Designing a minibinder against a HicB-like antitoxin from Sneathia

The site on this target, a HicB-like antitoxin domain-containing protein from Sneathia, posed a problem of mixed chemistry. Across a helix, strands and loops, hydrophobic side chains lay among many acidic ones. A binder had to cover nonpolar surface while leaving the neighbouring carboxylates either water or a polar partner.

Target sequence: MAKEVIYPVIVTLTEDNFYEVNIPDFNLELGAYGETIEEAMNMALEVVSTMIYETGKIPSPSKIKELQKGLKENQFVGIVSFNPDYEYSLIKQVYKNKMVSLPSWLIELAKNKNINCSQLLQQALKKELKIKSID

Starting binder sequence: ERREERREEEKEELEKIIKPLLKLQKRFVKRLEKRVEELAERGDGEAYERGKRRIKYYREVRREEIRRLREQIQ

Co-folded model of the target and the binder:
């Protein structure tokens, strides 16, 4: 089971009441923004989730205390909680072909018994990766 | 050969990051543009101008962030 990763972010409340989010662990000085804190933080989570999903990398989070040392009066530390198990379960499935090599006798036996090889392989991979079925 | 194929794969992966980031920004900007149009209808010229500057600023910053991401690959 992958553990939750908590990324601290720097939220700036502008003079015209916009919330701007700096996401240091992803090197995004203005990674997210919104007219409300909820909108800004939801966008920040979407940005973090997208970056992790597309790169396959989960950066080590900064220390909250280190970010708190440099805050200006109109800034505070926000928390983006990335849960890999939850986020992977929300990834829309796009089926792609995977070419595998199997002994020919095994392929023929599977055909004769009408075995759904794709479904069987999917279940085996989920088991090996310790991913719960969501069916 | 393989190096060119690897660079093409890296470019494709970068575009996978850029496209969703642009989509998120466009969603927010579209909402802000609607708000700015409502302010213009109410006759609030100062809020209208602030909103336009915000839209321009967010587009410029995101463009710069995308430029930095592309440089990291090259």
């Amino acid at each position: 089971m992958a553990k939750e990763v908590i990324y601290p972010v720097i939220v700036t409340l502008t003079e015209d009441n916009f919330y701007e989010v700096n996401i240091p662990d992803f090197n995004l000085e203005l990674g997210a923004y919104g007219e409300t804190i909820e909108e800004a933080m939801n966008m920040a989570l979407e940005v973090v989730s997208t970056m992790i999903y597309e790169t396959g990398k989960i950066p080590s989070p900064s220390k909250i205390k280190e970010l708190q040392k440099g805050l200006k009066e109109n800034q505070f530390v926000g928390i983006v909680s990335f849960n890999p198990d939850y986020e992977y379960s929300l990834i829309k499935q796009v089926y792609k072909n995977k070419m595998v090599s199997l002994p020919s006798w095994l392929i023929e036996l599977a055909k004769n018994k009408n075995i759904n090889c794709s479904q069987l392989l999917q279940q085996a991979l989920k088991k090996e990766l310790k991913i719960k079925s969501i069916d | 050969e393989r190096r060119e194929e690897r660079r093409e794969e890296e470019k494709e992966e970068l575009e996978k990051i850029i496209k969703p980031l642009l989509k998120l920004q466009k969603r927010f900007v579209k909402r802000l543009e609607k708000r700015v149009e409502e302010l213009a209808e109410r006759g609030d010229g100062e809020a209208y101008e602030r909103g336009k500057r915000r839209i321009k600023y967010y587009r410029e910053v995101r463009r710069e962030e995308i430029r930095r991401l592309r440089e990291q690959i090259q």

The 74-residue binder met the site with two helices. Every structure and change in binding described here was predicted, not measured. Each mutant was compared with the parent sequence, meaning the best design up to that point.

Mutant 1. Tyr57→Ile changed a helix 2 residue that only grazed the target's Glu20 and Leu30. The mutant ranked about level with the parent sequence, which was kept. Ile57 made no lasting contact with the target, suggesting that the tyrosine contributed little in this pose.

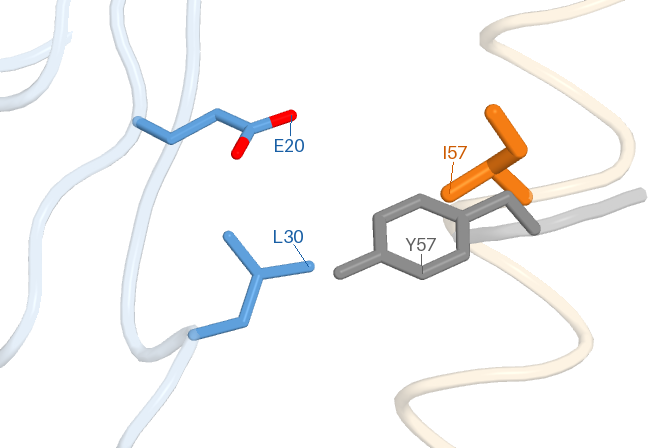
Tyr57→Ile beside target Glu20 and Leu30, with the old side chain in gray, the new one in orange and target residues in blue. Throughout, dashed lines are the polar contacts of just the one model drawn; the discussion ignores those that don't recur across predictions.

Mutant 2. Arg31→Ala was combined with Glu65→Asp. Arg31, on helix 1, had formed a salt bridge with target Glu39, while Glu65, on helix 2, had rested on target Leu28 and hydrogen-bonded to the backbone of target Glu29. The modelled interaction got weaker, and the pair was dropped. The binder could no longer be placed reliably. A lost charge pair or a shorter acidic side chain might have been responsible, but this mutant could not separate them.

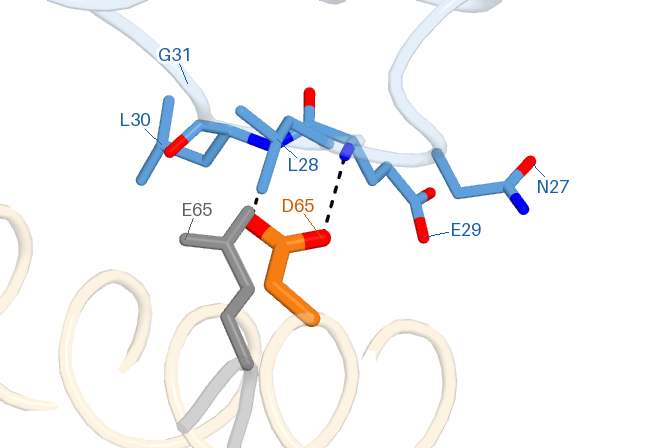
Glu65→Asp with target Asn27, Leu28, Glu29, Leu30 and Gly31.

Mutant 3. Lys16→His and Leu24→Phe both lay on helix 1, where the lysine had touched target Glu54 and the leucine target Glu46 and Val47. The ranking hardly moved, so neither was kept. His16 stayed against target Glu54, and Phe24 extended its reach to target Met43 and Thr50. However, binder Leu21 traded target Val47 for Leu28, and binder Phe28 left target Phe18. The pair seemed to redistribute the packing without improving it.

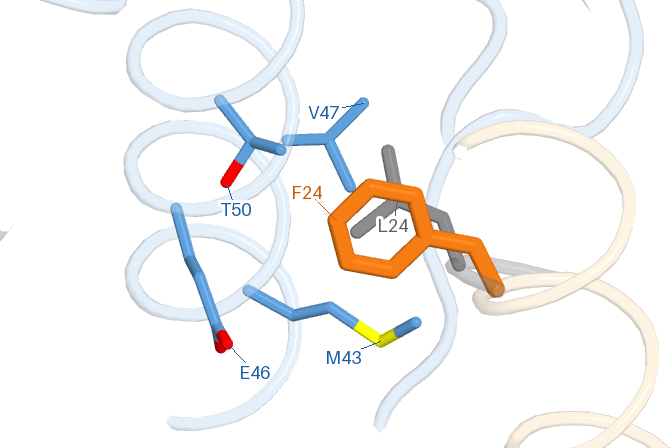
Leu24→Phe with target Met43, Glu46, Val47 and Thr50, the old binder overlaid on the new pose.

Mutant 4. Glu65→Asp alone shortened the side chain that met target Leu28 and the Glu29 backbone. The modelled interaction was essentially unchanged, and the parent sequence stood. Asp65 preserved both contacts and added a hydrogen bond to the backbone of target Leu30. The setback in mutant 2 therefore probably came from Arg31→Ala, alone or in combination.

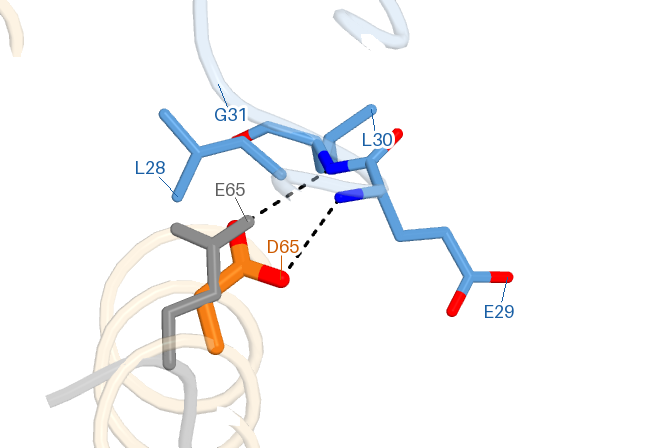
Glu65→Asp with target Leu28, Glu29, Leu30 and Gly31.

Mutant 5. Glu65→Trp put a large aromatic ring in place of the carboxylate that bonded to the target's loop backbone. This mutant ranked worse and was set aside. Its placement on the target was uncertain. Tryptophan cannot accept hydrogen bonds from backbone amides as glutamate and aspartate can, and its bulk may also have crowded the loop.

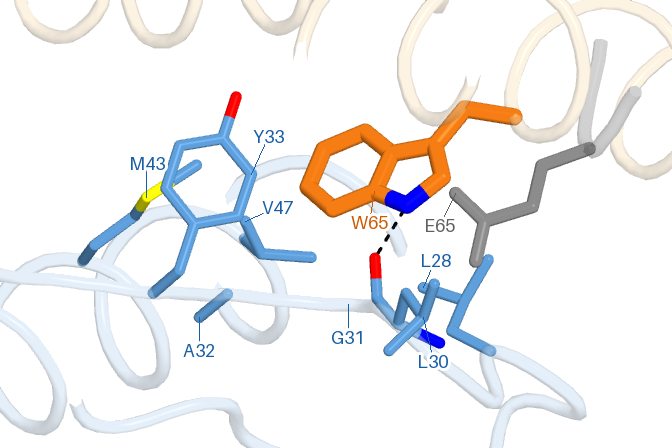
Glu65→Trp with target Leu28, Leu30, Gly31, Ala32, Tyr33, Met43 and Val47.

Mutant 6. Leu21→Asp introduced a charge on helix 1, where the leucine had lain against target Val47. A weaker modelled interaction followed, and the leucine stayed. No dependable pose emerged. A carboxylate facing nonpolar surface would have to shed water without gaining a partner, which was the likely cost.

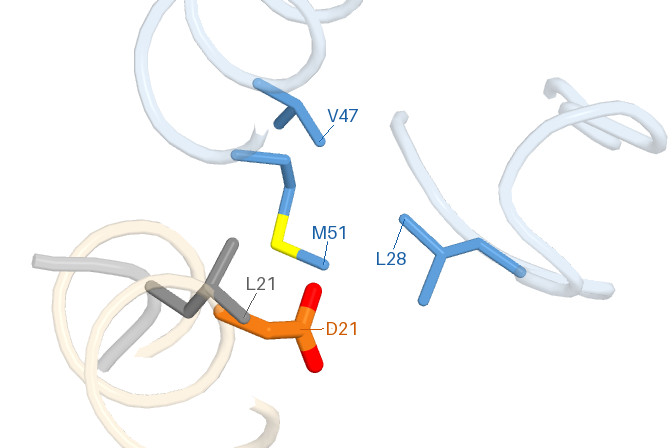
Leu21→Asp with target Leu28, Val47 and Met51.

Mutant 7. Glu65→Ala trimmed the residue contacting target Leu28 and the Glu29 backbone to a methyl group. It ranked worse than the parent sequence and was discarded. The prediction gave no clear binding arrangement. With aspartate tolerated, but neither alanine nor tryptophan, the useful feature here appeared to be a carboxylate able to reach the loop backbone.

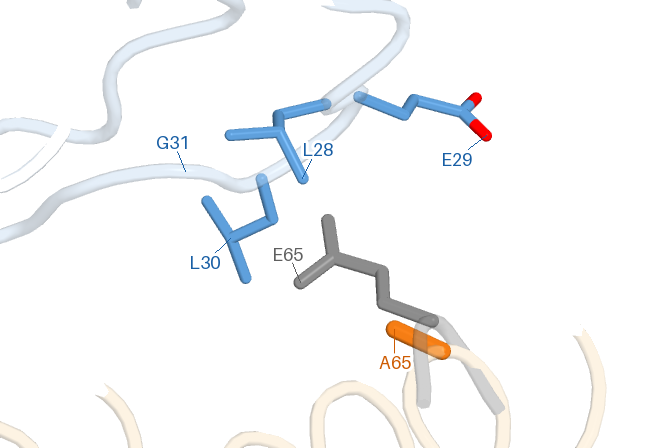
Glu65→Ala with target Leu28, Glu29, Leu30 and Gly31.

Mutant 8. Arg27→Ala removed the helix 1 side chain that formed a salt bridge with target Glu46. The mutant ranked much as before and was not adopted. Ala27 had no persistent target contact, so the bridge appeared dispensable, perhaps because water competed well for both charges.

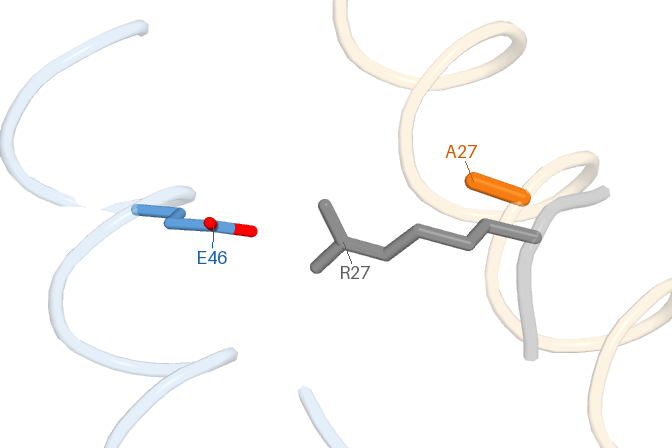
Arg27→Ala with target Glu46.

Mutant 9. Tyr58→Lys replaced a helix 2 residue that hydrogen-bonded to target Glu20 and lay against that residue and target Leu30 and Tyr33. The modelled interaction weakened, and the tyrosine was retained. The binder lacked a well-defined position. Lysine could in principle pair with the glutamate, but its flexible chain was probably a poor substitute for a flat ring on the nonpolar neighbours.

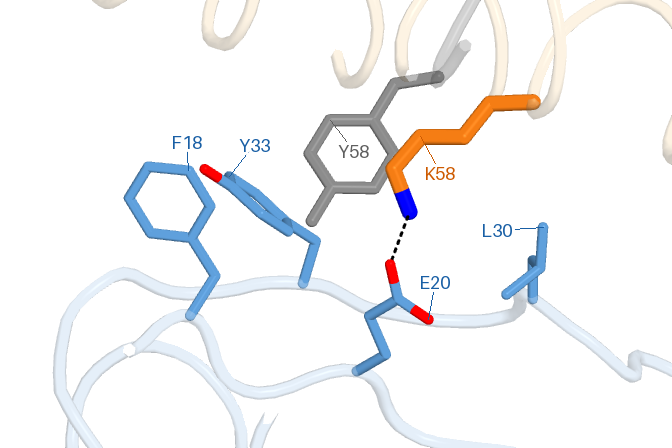
Tyr58→Lys with target Phe18, Glu20, Leu30 and Tyr33.

Mutant 10. Arg27→Ile exchanged the salt-bridge partner of target Glu46 for a branched hydrophobic residue. The result ranked worse, leaving the parent sequence in place. No trustworthy pose was obtained. Losing the bridge could not explain this, since alanine had been tolerated. Isoleucine's nonpolar bulk may have fitted badly beside the carboxylate, though the contacts did not settle the matter.

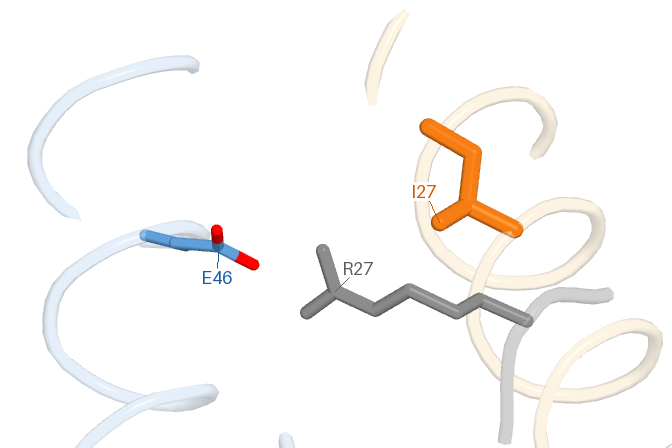
Arg27→Ile with target Glu46.

Mutant 11. Arg54→Phe altered a well-connected helix 2 residue. The arginine had formed salt bridges with target Asp16 and Glu20, hydrogen-bonded to target Thr14 and leaned on target Phe18. The modelled interaction got stronger, and this became the parent sequence. Phe54 sat against target Phe18, Leu30 and Tyr33. The binder also shifted, bringing its Pro20 and Leu21 onto target Met51 and drawing its Ile17 away. Covering the aromatic patch was apparently worth more than the arginine's polar network, although the new pose may have contributed.

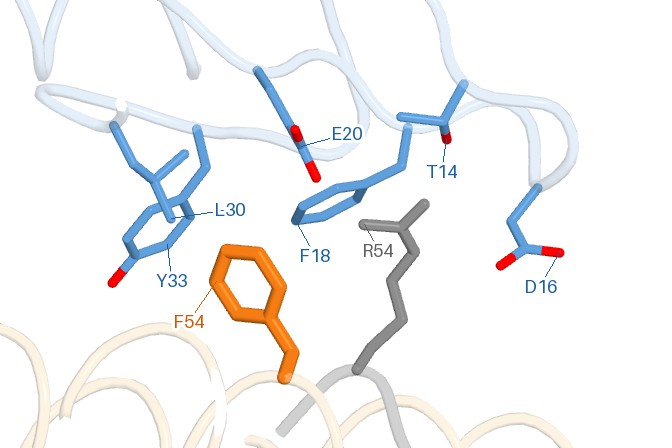
Arg54→Phe with target Thr14, Asp16, Phe18, Glu20, Leu30 and Tyr33.

Mutant 12. Lys16→Leu and Phe28→Asn were made together on helix 1. In the shifted pose, the lysine only brushed target Thr55, whereas the phenylalanine covered target Met43, Glu46 and Val47. The mutant ranked far worse and was rejected. Its docking could not be resolved with confidence. Swapping a well-packed ring for a small polar amide was the more plausible cause, but neither mutation was tested alone.

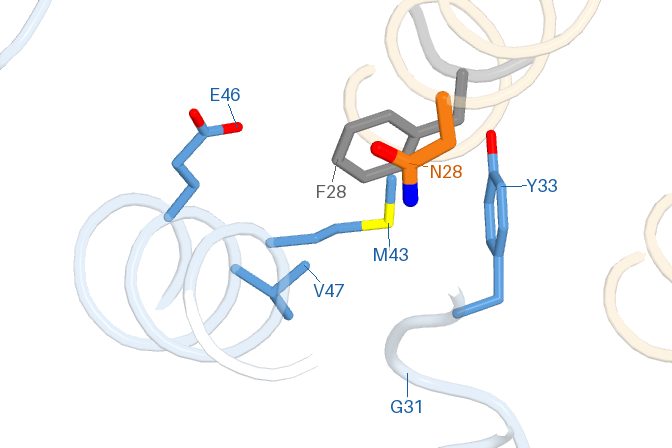
Phe28→Asn with target Gly31, Tyr33, Met43, Glu46 and Val47.

Mutant 13. Leu21→Ile moved the branch point of a side chain that now touched target Leu28 and Met51. It ranked better and was carried forward alongside Phe54. Ile21 kept the same partners. Elsewhere, binder Tyr57 gained a hydrogen bond to target Glu20, and binder Glu65 gained one to the target Leu30 backbone. Isoleucine preserved the hydrophobicity that aspartate had lacked and may have seated the helices slightly differently, but its own contacts did not explain the gain.

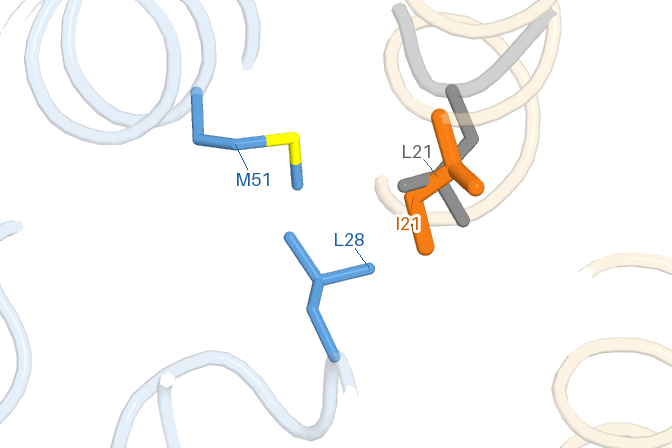
Leu21→Ile with target Leu28 and Met51.

Mutant 14. Phe54→Arg restored the original residue in place of the ring on target Phe18, Leu30 and Tyr33. The modelled interaction became far weaker, so Phe54 remained. No convincing complex was predicted. This supported the value of the ring, and the size of the drop suggested that the design depended on it more once Ile21 was present.

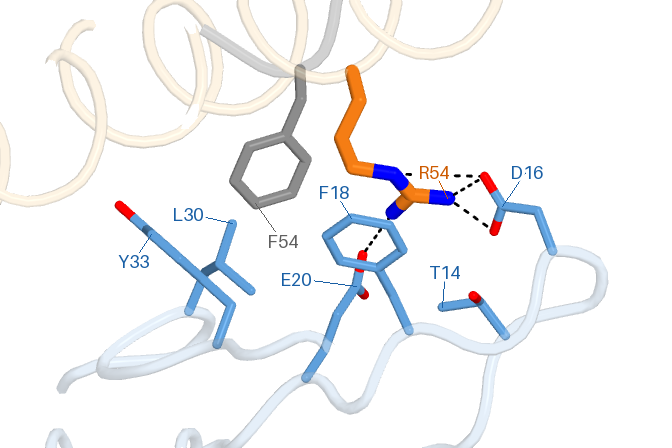
Phe54→Arg with target Thr14, Asp16, Phe18, Glu20, Leu30 and Tyr33.

Mutant 15. Tyr57→Arg changed a residue that by now hydrogen-bonded to target Glu20 and rested on target Leu30. The mutant ranked worse, and the parent sequence was retained. Arg57 formed a salt bridge with that glutamate and still touched the leucine. However, binder Tyr58 lost target Tyr33, and binder Glu65 lost its bond to the target Leu30 backbone. The new charge pair seemingly did not make up for the disturbance around it.

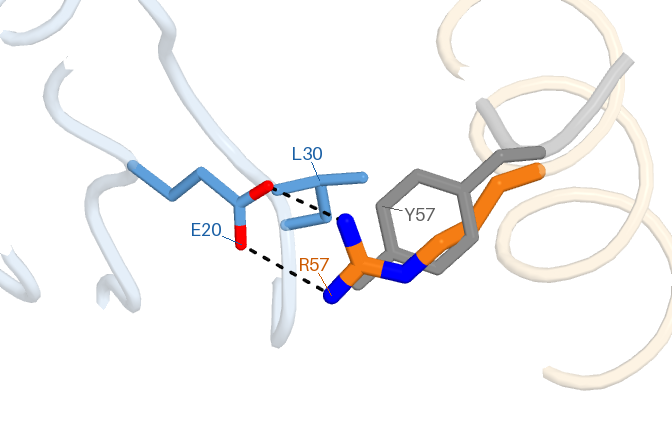
Tyr57→Arg with target Glu20 and Leu30.

Mutant 16. Glu13→Gln was paired with Pro20→Ala on helix 1. The glutamate had formed a salt bridge with target Lys57, and the proline had contacted target Met51 and Glu54. The modelled interaction became far stronger, and both mutations were kept. Gln13 touched target Lys57 without the charge pair, and Ala20 retained the proline's partners. Binder Lys16 settled onto target Thr55 and binder Lys23 onto target Glu54, while the hydrogen bonds gained in mutant 13 disappeared. Alanine restores a backbone NH that proline lacks, so a more regular helix was a plausible explanation. Removing negative charge near an acidic target might also have helped, and neither mutation could be credited separately.

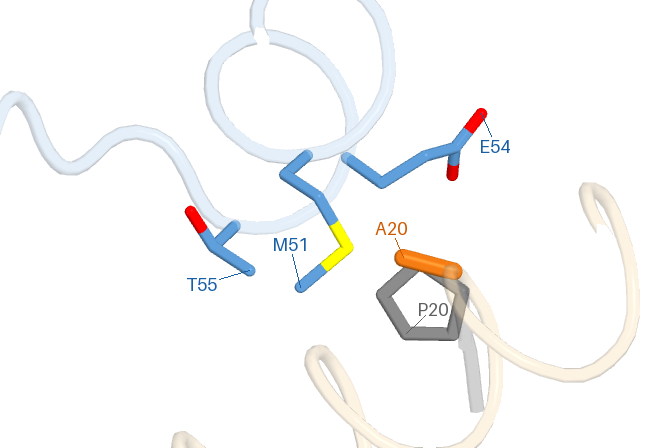
Pro20→Ala with target Met51, Glu54 and Thr55.

The best design overall was mutant 16, carrying Glu13→Gln, Pro20→Ala, Leu21→Ile and Arg54→Phe. It ranked far better than the starting binder, and its interface was predicted with confidence.

Final binder sequence: ERREERREEEKEQLEKIIKAILKLQKRFVKRLEKRVEELAERGDGEAYERGKRFIKYYREVRREEIRRLREQIQ

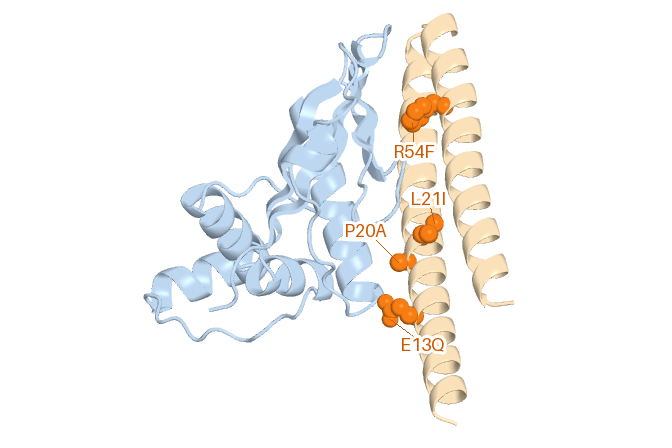
The whole final complex, with the target in pale blue, the binder in pale orange and the side chains that differ from the start as orange spheres.

For this target, the predictions favored nonpolar packing from both binder helices. On helix 2, they favored aromatic rings at positions 54 and 58, covering target Leu30 and Tyr33, with Phe54 also reaching target Phe18. Binder Tyr57 and Val61 added to the cover on target Leu30. On helix 1, the preferred design placed Ile21 against target Leu28 and Met51, with Leu24 and Phe28 along the target helix around Val47. Alanine at binder position 20 was favored together with glutamine at 13.

Polar residues served around this core. Binder position 65 preferred a carboxylate in the starting pose, although its backbone bonds were absent from the final model. Binder Lys23, Arg27, Arg31 and Arg35 ended up paired with target glutamates, though Arg27 had proved replaceable by alanine earlier. The predictions argued against aspartate at binder position 21, isoleucine at 27, alanine or tryptophan at 65, and probably a small polar residue at 28. They also disfavored positive charges in place of the rings at binder positions 54, 57 and 58, even with target acids close by.